Scientist: The target is a WcaF family extracellular polysaccharide biosynthesis acetyltransferase from Bacteroidales, possibly just one domain of it. The site is mostly loops, with some strand residues, and the binder is a nanobody.

Target: LLRIFGAKIGKNVIIKNNVGIKFPWKITIGDNVWLGEYVWIDNIDKVEIENDVCISQGALLLTGNHDYTKPTFNYRNAPIYIEEGAWIGAKTVVCPGVKVHSHAILTVGSIATKDLETYSIYQGNPAVKIRNRIIN

Starting binder: QVQLVESGGGLVQPGGSLRLSCAASGSTLSRYTVGWYRQAPGEQRESVASMTSRGSTYYADSVKGRFTISRDNAKNTVALQMNSLKPEDTAVYYCHAAKTPFGLYVNYWGQGTQVTVSS

Here is the predicted structure of the unmutated complex.
């Protein structure tokens, strides 16, 4: 269905109940991706989700924000990129313009306001790197 | 299932170059994020470079501009071109491959190859 409205979606994509995508033609989703229940993708600007990404339930991806530094409340839009193998935890927020690099983890409840480094774990509001992703 | 074997390490003078190669067997690397890590004595293993299945690259700040990761899916190999080598690049270098379908992390390491930069 999303493909009919212009979304580019790979193979083996699991989209759980109550997932919302505002503008299907502005999203690209790779292979083997999981979108959990109640994920909301407010993609006024482009959102790219690469292979092997897991976005857990209730996560919010926001590509738009009001520019509170201006008296006119102009919108400030910027794309979101979630690279191969990244894991976006439940009830997190990814802010406009953030790039989540490959195999990065945004832990449950965290708010990403800046790019997340590859193979790194981020926690908090604003989310900060708390350690490297352990690879055994 | 996947076996990774590194080669190309050795002793080199500061300012010199080396090319590391990693050959994979047992499965193709085309769907994996591949990378190179290094570990100096007494230090933790650190990421040096990585490349996603679609070709996006990452480099540690300490090696940017000097090291280049590449892959050849037809030959099932990964390479690290190391230029302008410094003594602090001395370490055992490990090839790494990982994928995470549906959040299930699967990864493999090579045995490592020694790189020594010394005058």
């Amino acid at each position: 269905l999303l493909r009919i409205f212009g979304a580019k979606i790979g193979k083996n994509v699991i989209i759980k109940n109550n997932v919302g995508i505002k503008f299907p033609w502005k999203i690209t989703i790779g292979d083997n991706v999981w979108l959990g229940e109640y994920v909301w993708i407010d993609n006024i600007d482009k959102v790219e989700i690469e292979n092997d990404v897991c976005i857990s339930q209730g996560a919010l991806l926001l590509t738009g924000n009001h520019d509170y530094t201006k008296p006119t409340f102009n919108y400030r839009n910027a794309p979101i990129y979630i690279e191969e193998g990244a894991w976006i935890g439940a009830k997190t927020v990814v802010c406009p313009g953030v790039k989540v690099h490959s195999h990065a983890i945004l832990t449950v409840g965290s708010i990403a306001t800046k790019d997340l480094e590859t193979y790194s774990i981020y926690q908090g509001n604003p989310a900060v790197k708390i350690r490297n992703r352990i690879i055994n | 299932q996947v076996q990774l074997v590194e080669s190309g390490g050795g002793l080199v003078q500061p300012g010199g170059s080396l090319r590391l190669s990693c050959a994979a067997s047992g499965s193709t690397l085309s769907r994996y994020t591949v990378g190179w890590y290094r570990q100096a004595p007494g230090e933790q293993r650190e990421s040096v470079a990585s490349m996603t299945s679609r070709g996006s690259t990452y480099y540690a700040d300490s090696v940017k501009g000097r090291f280049t990761i590449s892959r050849d899916n037809a030959k099932n190999t990964v390479a690290l071109q190391m230029n302008s080598l410094k003594p602090e690049d001395t370490a055992v270098y490990y090839c790494h491959a990982a994928k995470t379908p549906f959040g299930l992390y699967v990864n493999y390491w090579g045995q490592g190859t020694q790189v020594t930069v010394s005058s």

How do they meet, numbering each chain sequentially?

Colleague: All structures and binding effects here are computed, not measured. The binder's Thr33 and Ser53 hydrogen-bond to target Glu84, its CDR3 loop lies against target Asn32 and Asp52, and its framework residues Tyr37 and Trp109 rest on target Ile135.

Scientist: What does P101L do in CDR3?

Colleague: Predicted affinity decreases. Pro101 sits against target Asn32, while the leucine candidate has no reliable binding pose. Proline restricts the backbone, so it may hold the loop in shape.

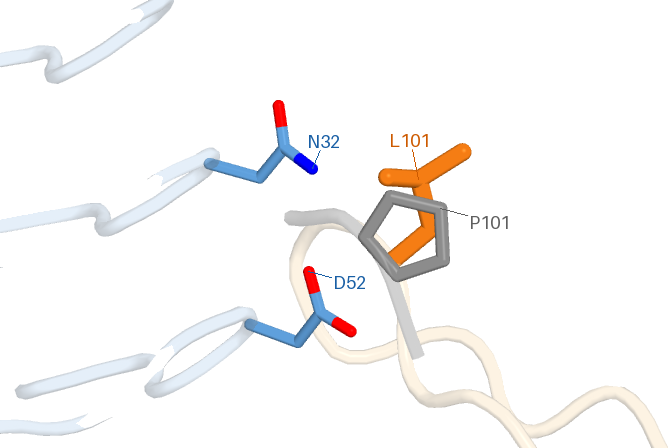
P101L near target Asn32 and Asp52, with the old side chain gray, the new one orange and target residues blue. These views use one predicted model apiece and draw its polar contacts as dashes; only those that persist from model to model count as bonds in the text.

Scientist: And T33N, in CDR1?

Colleague: It is predicted to weaken binding sharply. Thr33 hydrogen-bonds to target Glu84 and His103 and nestles against that histidine. With asparagine, no convincing complex emerges. Its amide can also hydrogen-bond, but probably has the wrong reach and shape here.

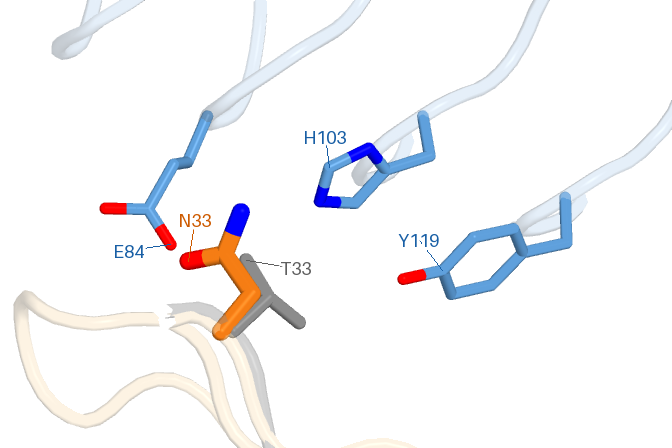
T33N laid onto the earlier design's pose, with target Glu84, His103 and Tyr119.

Scientist: What about R31G in CDR1 with S53N in CDR2?

Colleague: Predicted affinity decreases steeply. Arg31 only grazes the target, whereas Ser53 hydrogen-bonds to target Asn51 and Glu84. The candidate's placement is uncertain. Losing the serine's hydroxyl is a plausible cause, though the edits aren't separated.

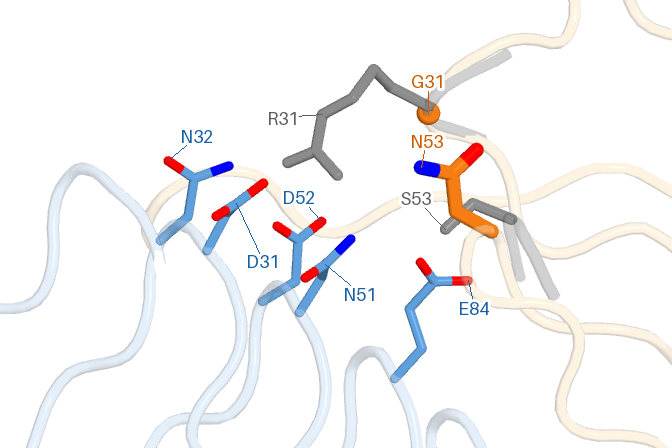
R31G and S53N, with target Asp31, Asn32, Asn51, Asp52 and Glu84.

Scientist: Suppose Y58H in CDR2 is paired with T100N in CDR3.

Colleague: Predicted affinity is about the same. His58 keeps the tyrosine's contact with target Thr118, adds one with His101 and hydrogen-bonds to Glu83. Asn100 keeps its backbone bond to target Asp52, but its side chain bonds to the backbone of Gly85 instead of Asp52. The extra contacts bring no clear gain, so the starting design stays.

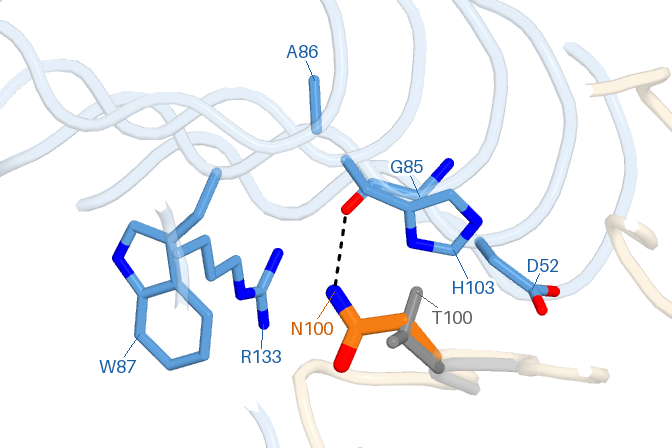
T100N, with target Asp52, Gly85, Trp87 and His103.

Scientist: How do T100Y and G103I fare, both in CDR3?

Colleague: Together they are predicted to diminish binding greatly. Thr100 bonds to target Asp52, and Gly103 just brushes target Cys54. Their replacements leave no dependable pose. Either larger side chain could crowd the interface, and losing glycine may also restrict the loop.

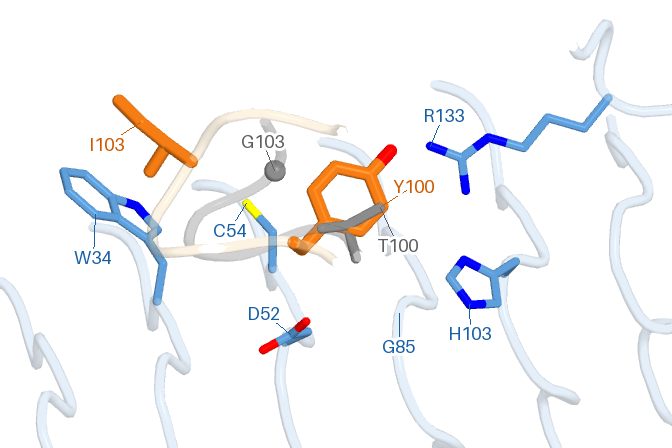
T100Y and G103I laid onto the earlier design's pose, with target Trp34, Asp52, Cys54 and Gly85.

Scientist: What happens with R31N alone?

Colleague: Predicted binding is essentially unchanged, and the edit isn't kept. Arg31 skims target Asp31, Asn32 and Glu84, while asparagine makes no lasting contact. The arginine seems to contribute little in this design.

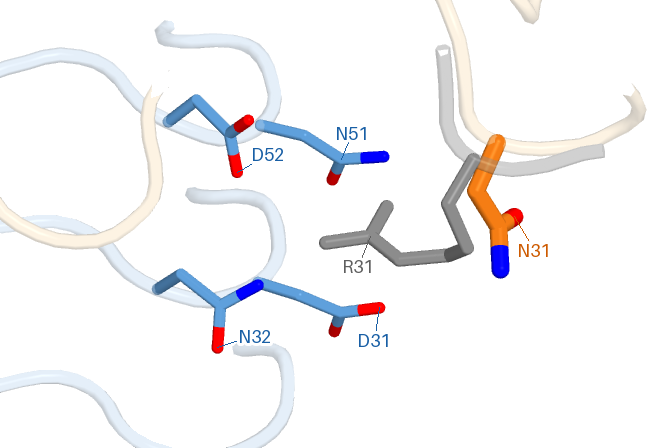
R31N, with target Asp31, Asn32, Asn51 and Asp52.

Scientist: And R54I, in CDR2?

Colleague: Predicted affinity increases, making this the best design so far. Arg54 forms a salt bridge with target Glu50, whereas isoleucine simply lies against it. Binder Thr52 and Ser56 now hydrogen-bond to Glu50, although Thr100 loses its bond to the backbone of target Asp52. An exposed salt bridge can be worth little because water competes for both charges, and removing this one may free the glutamate for the hydroxyls.

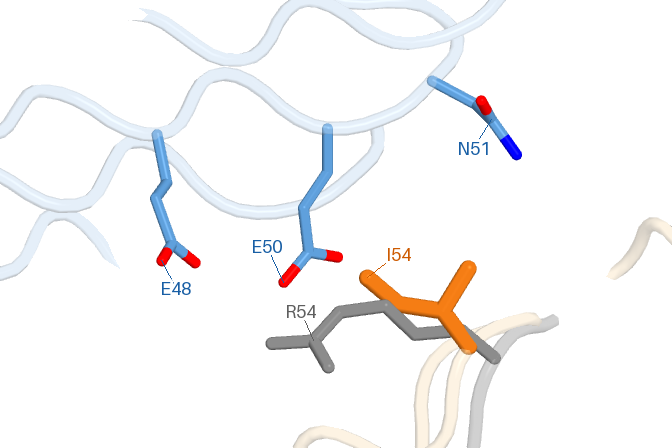
R54I, with target Glu48, Glu50 and Asn51.

Scientist: Building on that, what do H96I and P101R do in CDR3?

Colleague: They are predicted to weaken binding. His96 rests on target Tyr119, and Pro101 on target Asn32 and Asp52, but their replacements scarcely reach those residues. Despite some new contacts elsewhere, binder Ser53 loses its bond to target Asn51, and Thr33 its backbone bond to target Glu84. Either edit could be responsible.

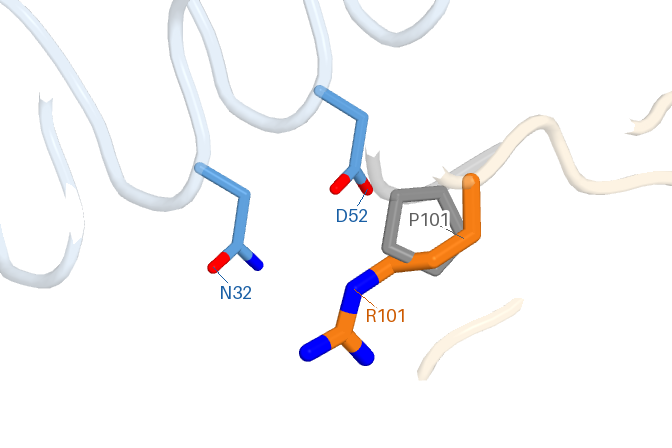
P101R, with target Asn32 and Asp52.

Scientist: What about T100H with F102V, in the same loop?

Colleague: There is a large decrease in predicted affinity. Thr100 fits against target Gly85, and Phe102 covers target Asn12, Ile14 and Asn32. The candidate doesn't settle into a credible pose. Histidine may be too bulky, valine too small, or both.

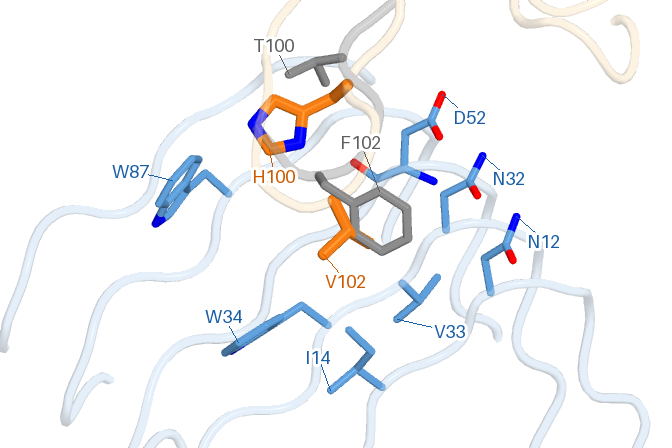
T100H and F102V, with target Asn12, Ile14, Asn32 and Asp52.

Scientist: And I54L in CDR2 with Y105M in CDR3?

Colleague: Predicted affinity holds roughly level. Leucine touches target Glu50 as isoleucine does, while Met105 trades the tyrosine's contact with target Tyr119 for His103 and Ile135. Binder Thr100 and Phe102 gain hydrogen bonds as Thr33, Thr52 and Ser56 lose some, which may balance out. The R54I design remains the best so far.

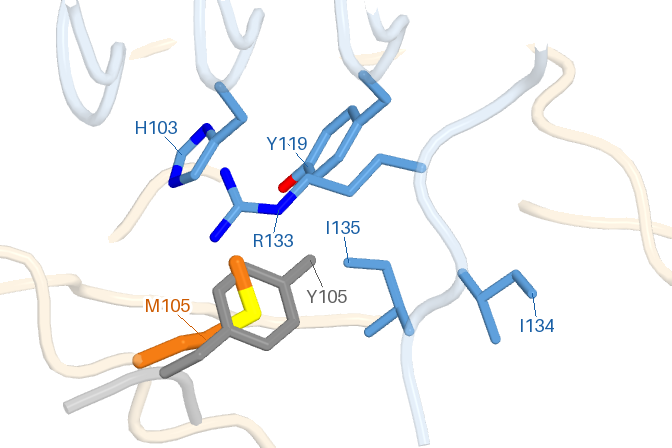
Y105M, with target His103, Tyr119 and Ile135.

Scientist: How about I54F with T100S?

Colleague: The pair is predicted to boost binding, and both edits carry forward. Phe54 extends beyond target Glu50 to Gly30 and Glu48. Ser100 keeps the backbone bond to target Asp52 but gives up the contact with Gly85, and binder Ser53 loses its bond to target Asn51. The ring may help by covering the glutamates' nonpolar stems, though its share of the gain isn't isolated.

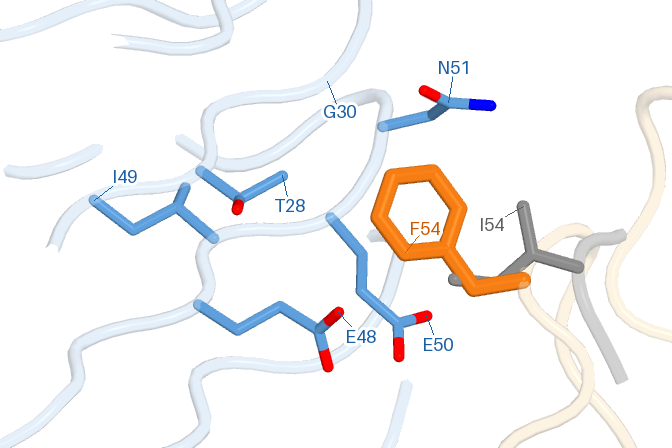
I54F, with target Gly30, Glu48 and Glu50.

Scientist: What does A98Q do to that design's CDR3?

Colleague: Predicted affinity decreases markedly. Ala98 makes only glancing contact with target His103 and Tyr119, while glutamine presses on the former and hydrogen-bonds to the latter. Binder Tyr58 and Tyr105 also gain hydrogen bonds, but Thr52 loses its hold on target Glu50, and Phe54 on Gly30. The contacts don't fully explain so large a drop, though the longer side chain may shift the binder.

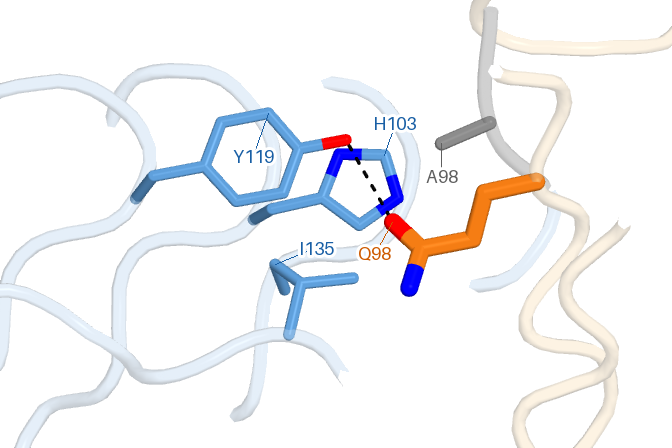
A98Q, with target His103, Tyr119 and Ile135.

Scientist: And P101I?

Colleague: It is predicted to diminish binding. Isoleucine still meets target Asn32 and Asp52, but binder Ser100 loses its backbone bond to Asp52, and Phe102 shifts from target Asn12 toward Trp34. As with leucine and arginine, this suggests that proline matters for the loop's shape.

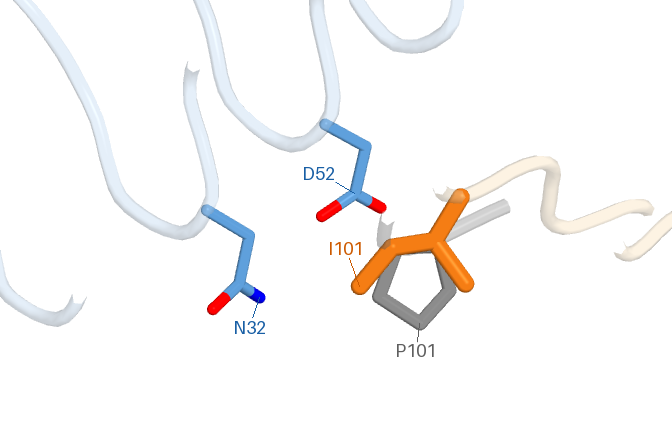
P101I, with target Asn32 and Asp52.

Scientist: What about S53D?

Colleague: Predicted affinity decreases sharply. Ser53 bonds to target Glu84 through both backbone and side chain, and with aspartate no trustworthy pose appears. It probably puts a negative charge beside Glu84 while removing a hydrogen-bond donor. The earlier candidate with asparagine here also hints that size matters.

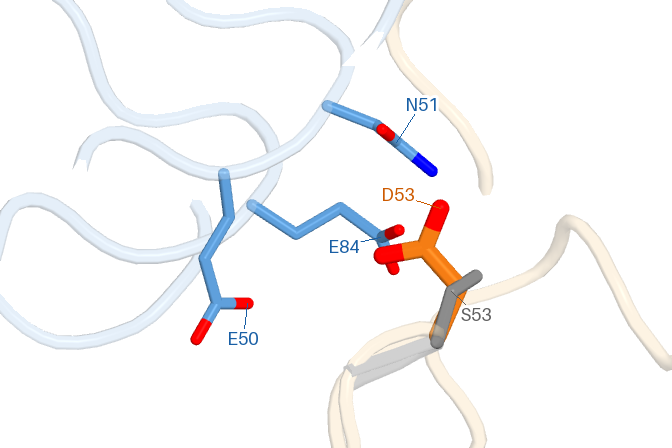
S53D laid onto the earlier design's pose, with target Glu50, Asn51 and Glu84.

Scientist: And T33N combined with F102L?

Colleague: That is predicted to weaken binding severely, leaving the binder's position unresolved. The edits remove the hydroxyl that bonds to target Glu84 and His103, and the ring over target Asn12, Ile14 and Asn32. T33N alone causes a large predicted loss in the starting design, so leucine's own effect is unknown.

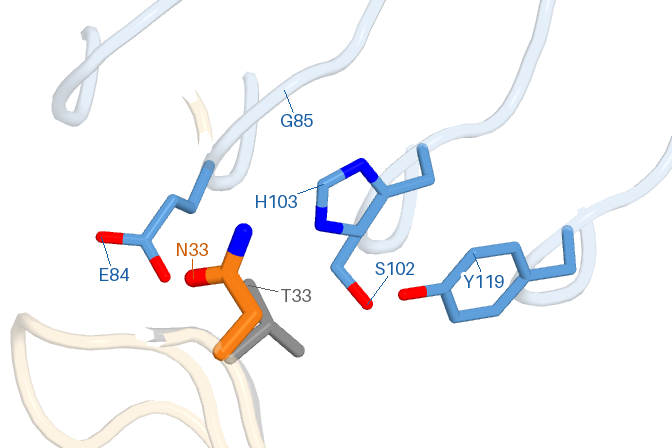
T33N laid onto the earlier design's pose, with target Glu84, His103 and Tyr119.

Scientist: Which design is best overall?

Colleague: The one carrying R54F and T100S. Its predicted affinity increases greatly over the start, with moderate confidence in the modelled interface.

Final binder: QVQLVESGGGLVQPGGSLRLSCAASGSTLSRYTVGWYRQAPGEQRESVASMTSFGSTYYADSVKGRFTISRDNAKNTVALQMNSLKPEDTAVYYCHAAKSPFGLYVNYWGQGTQVTVSS

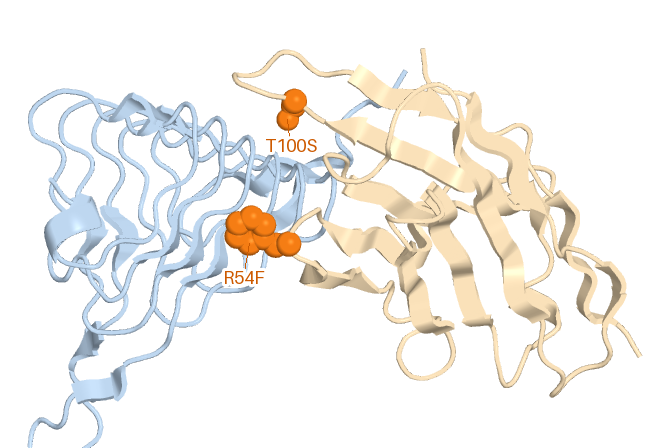
The final complex, with the target pale blue, the binder pale orange and the side chains that differ from the start as orange spheres.

Scientist: So what does this target want from a binder?

Colleague: The predictions favor small hydroxyl side chains facing its glutamates: Thr33 and Ser53 at target Glu84, and Thr52 and Ser56 at target Glu50. Binder position 54 does better with a hydrophobic side chain than with arginine, despite the acidic surroundings.

In CDR3 they favor Ala98, a small polar residue at 100 and Pro101. Every best design so far also retains Phe102 over target Ile14, and Tyr37 and Trp109 on target Ile135, although none of these is changed alone.

They argue against asparagine at 33, a negative charge at 53, glutamine at 98 and replacing the proline. Rings at 100 look risky too, though they appear only alongside other edits.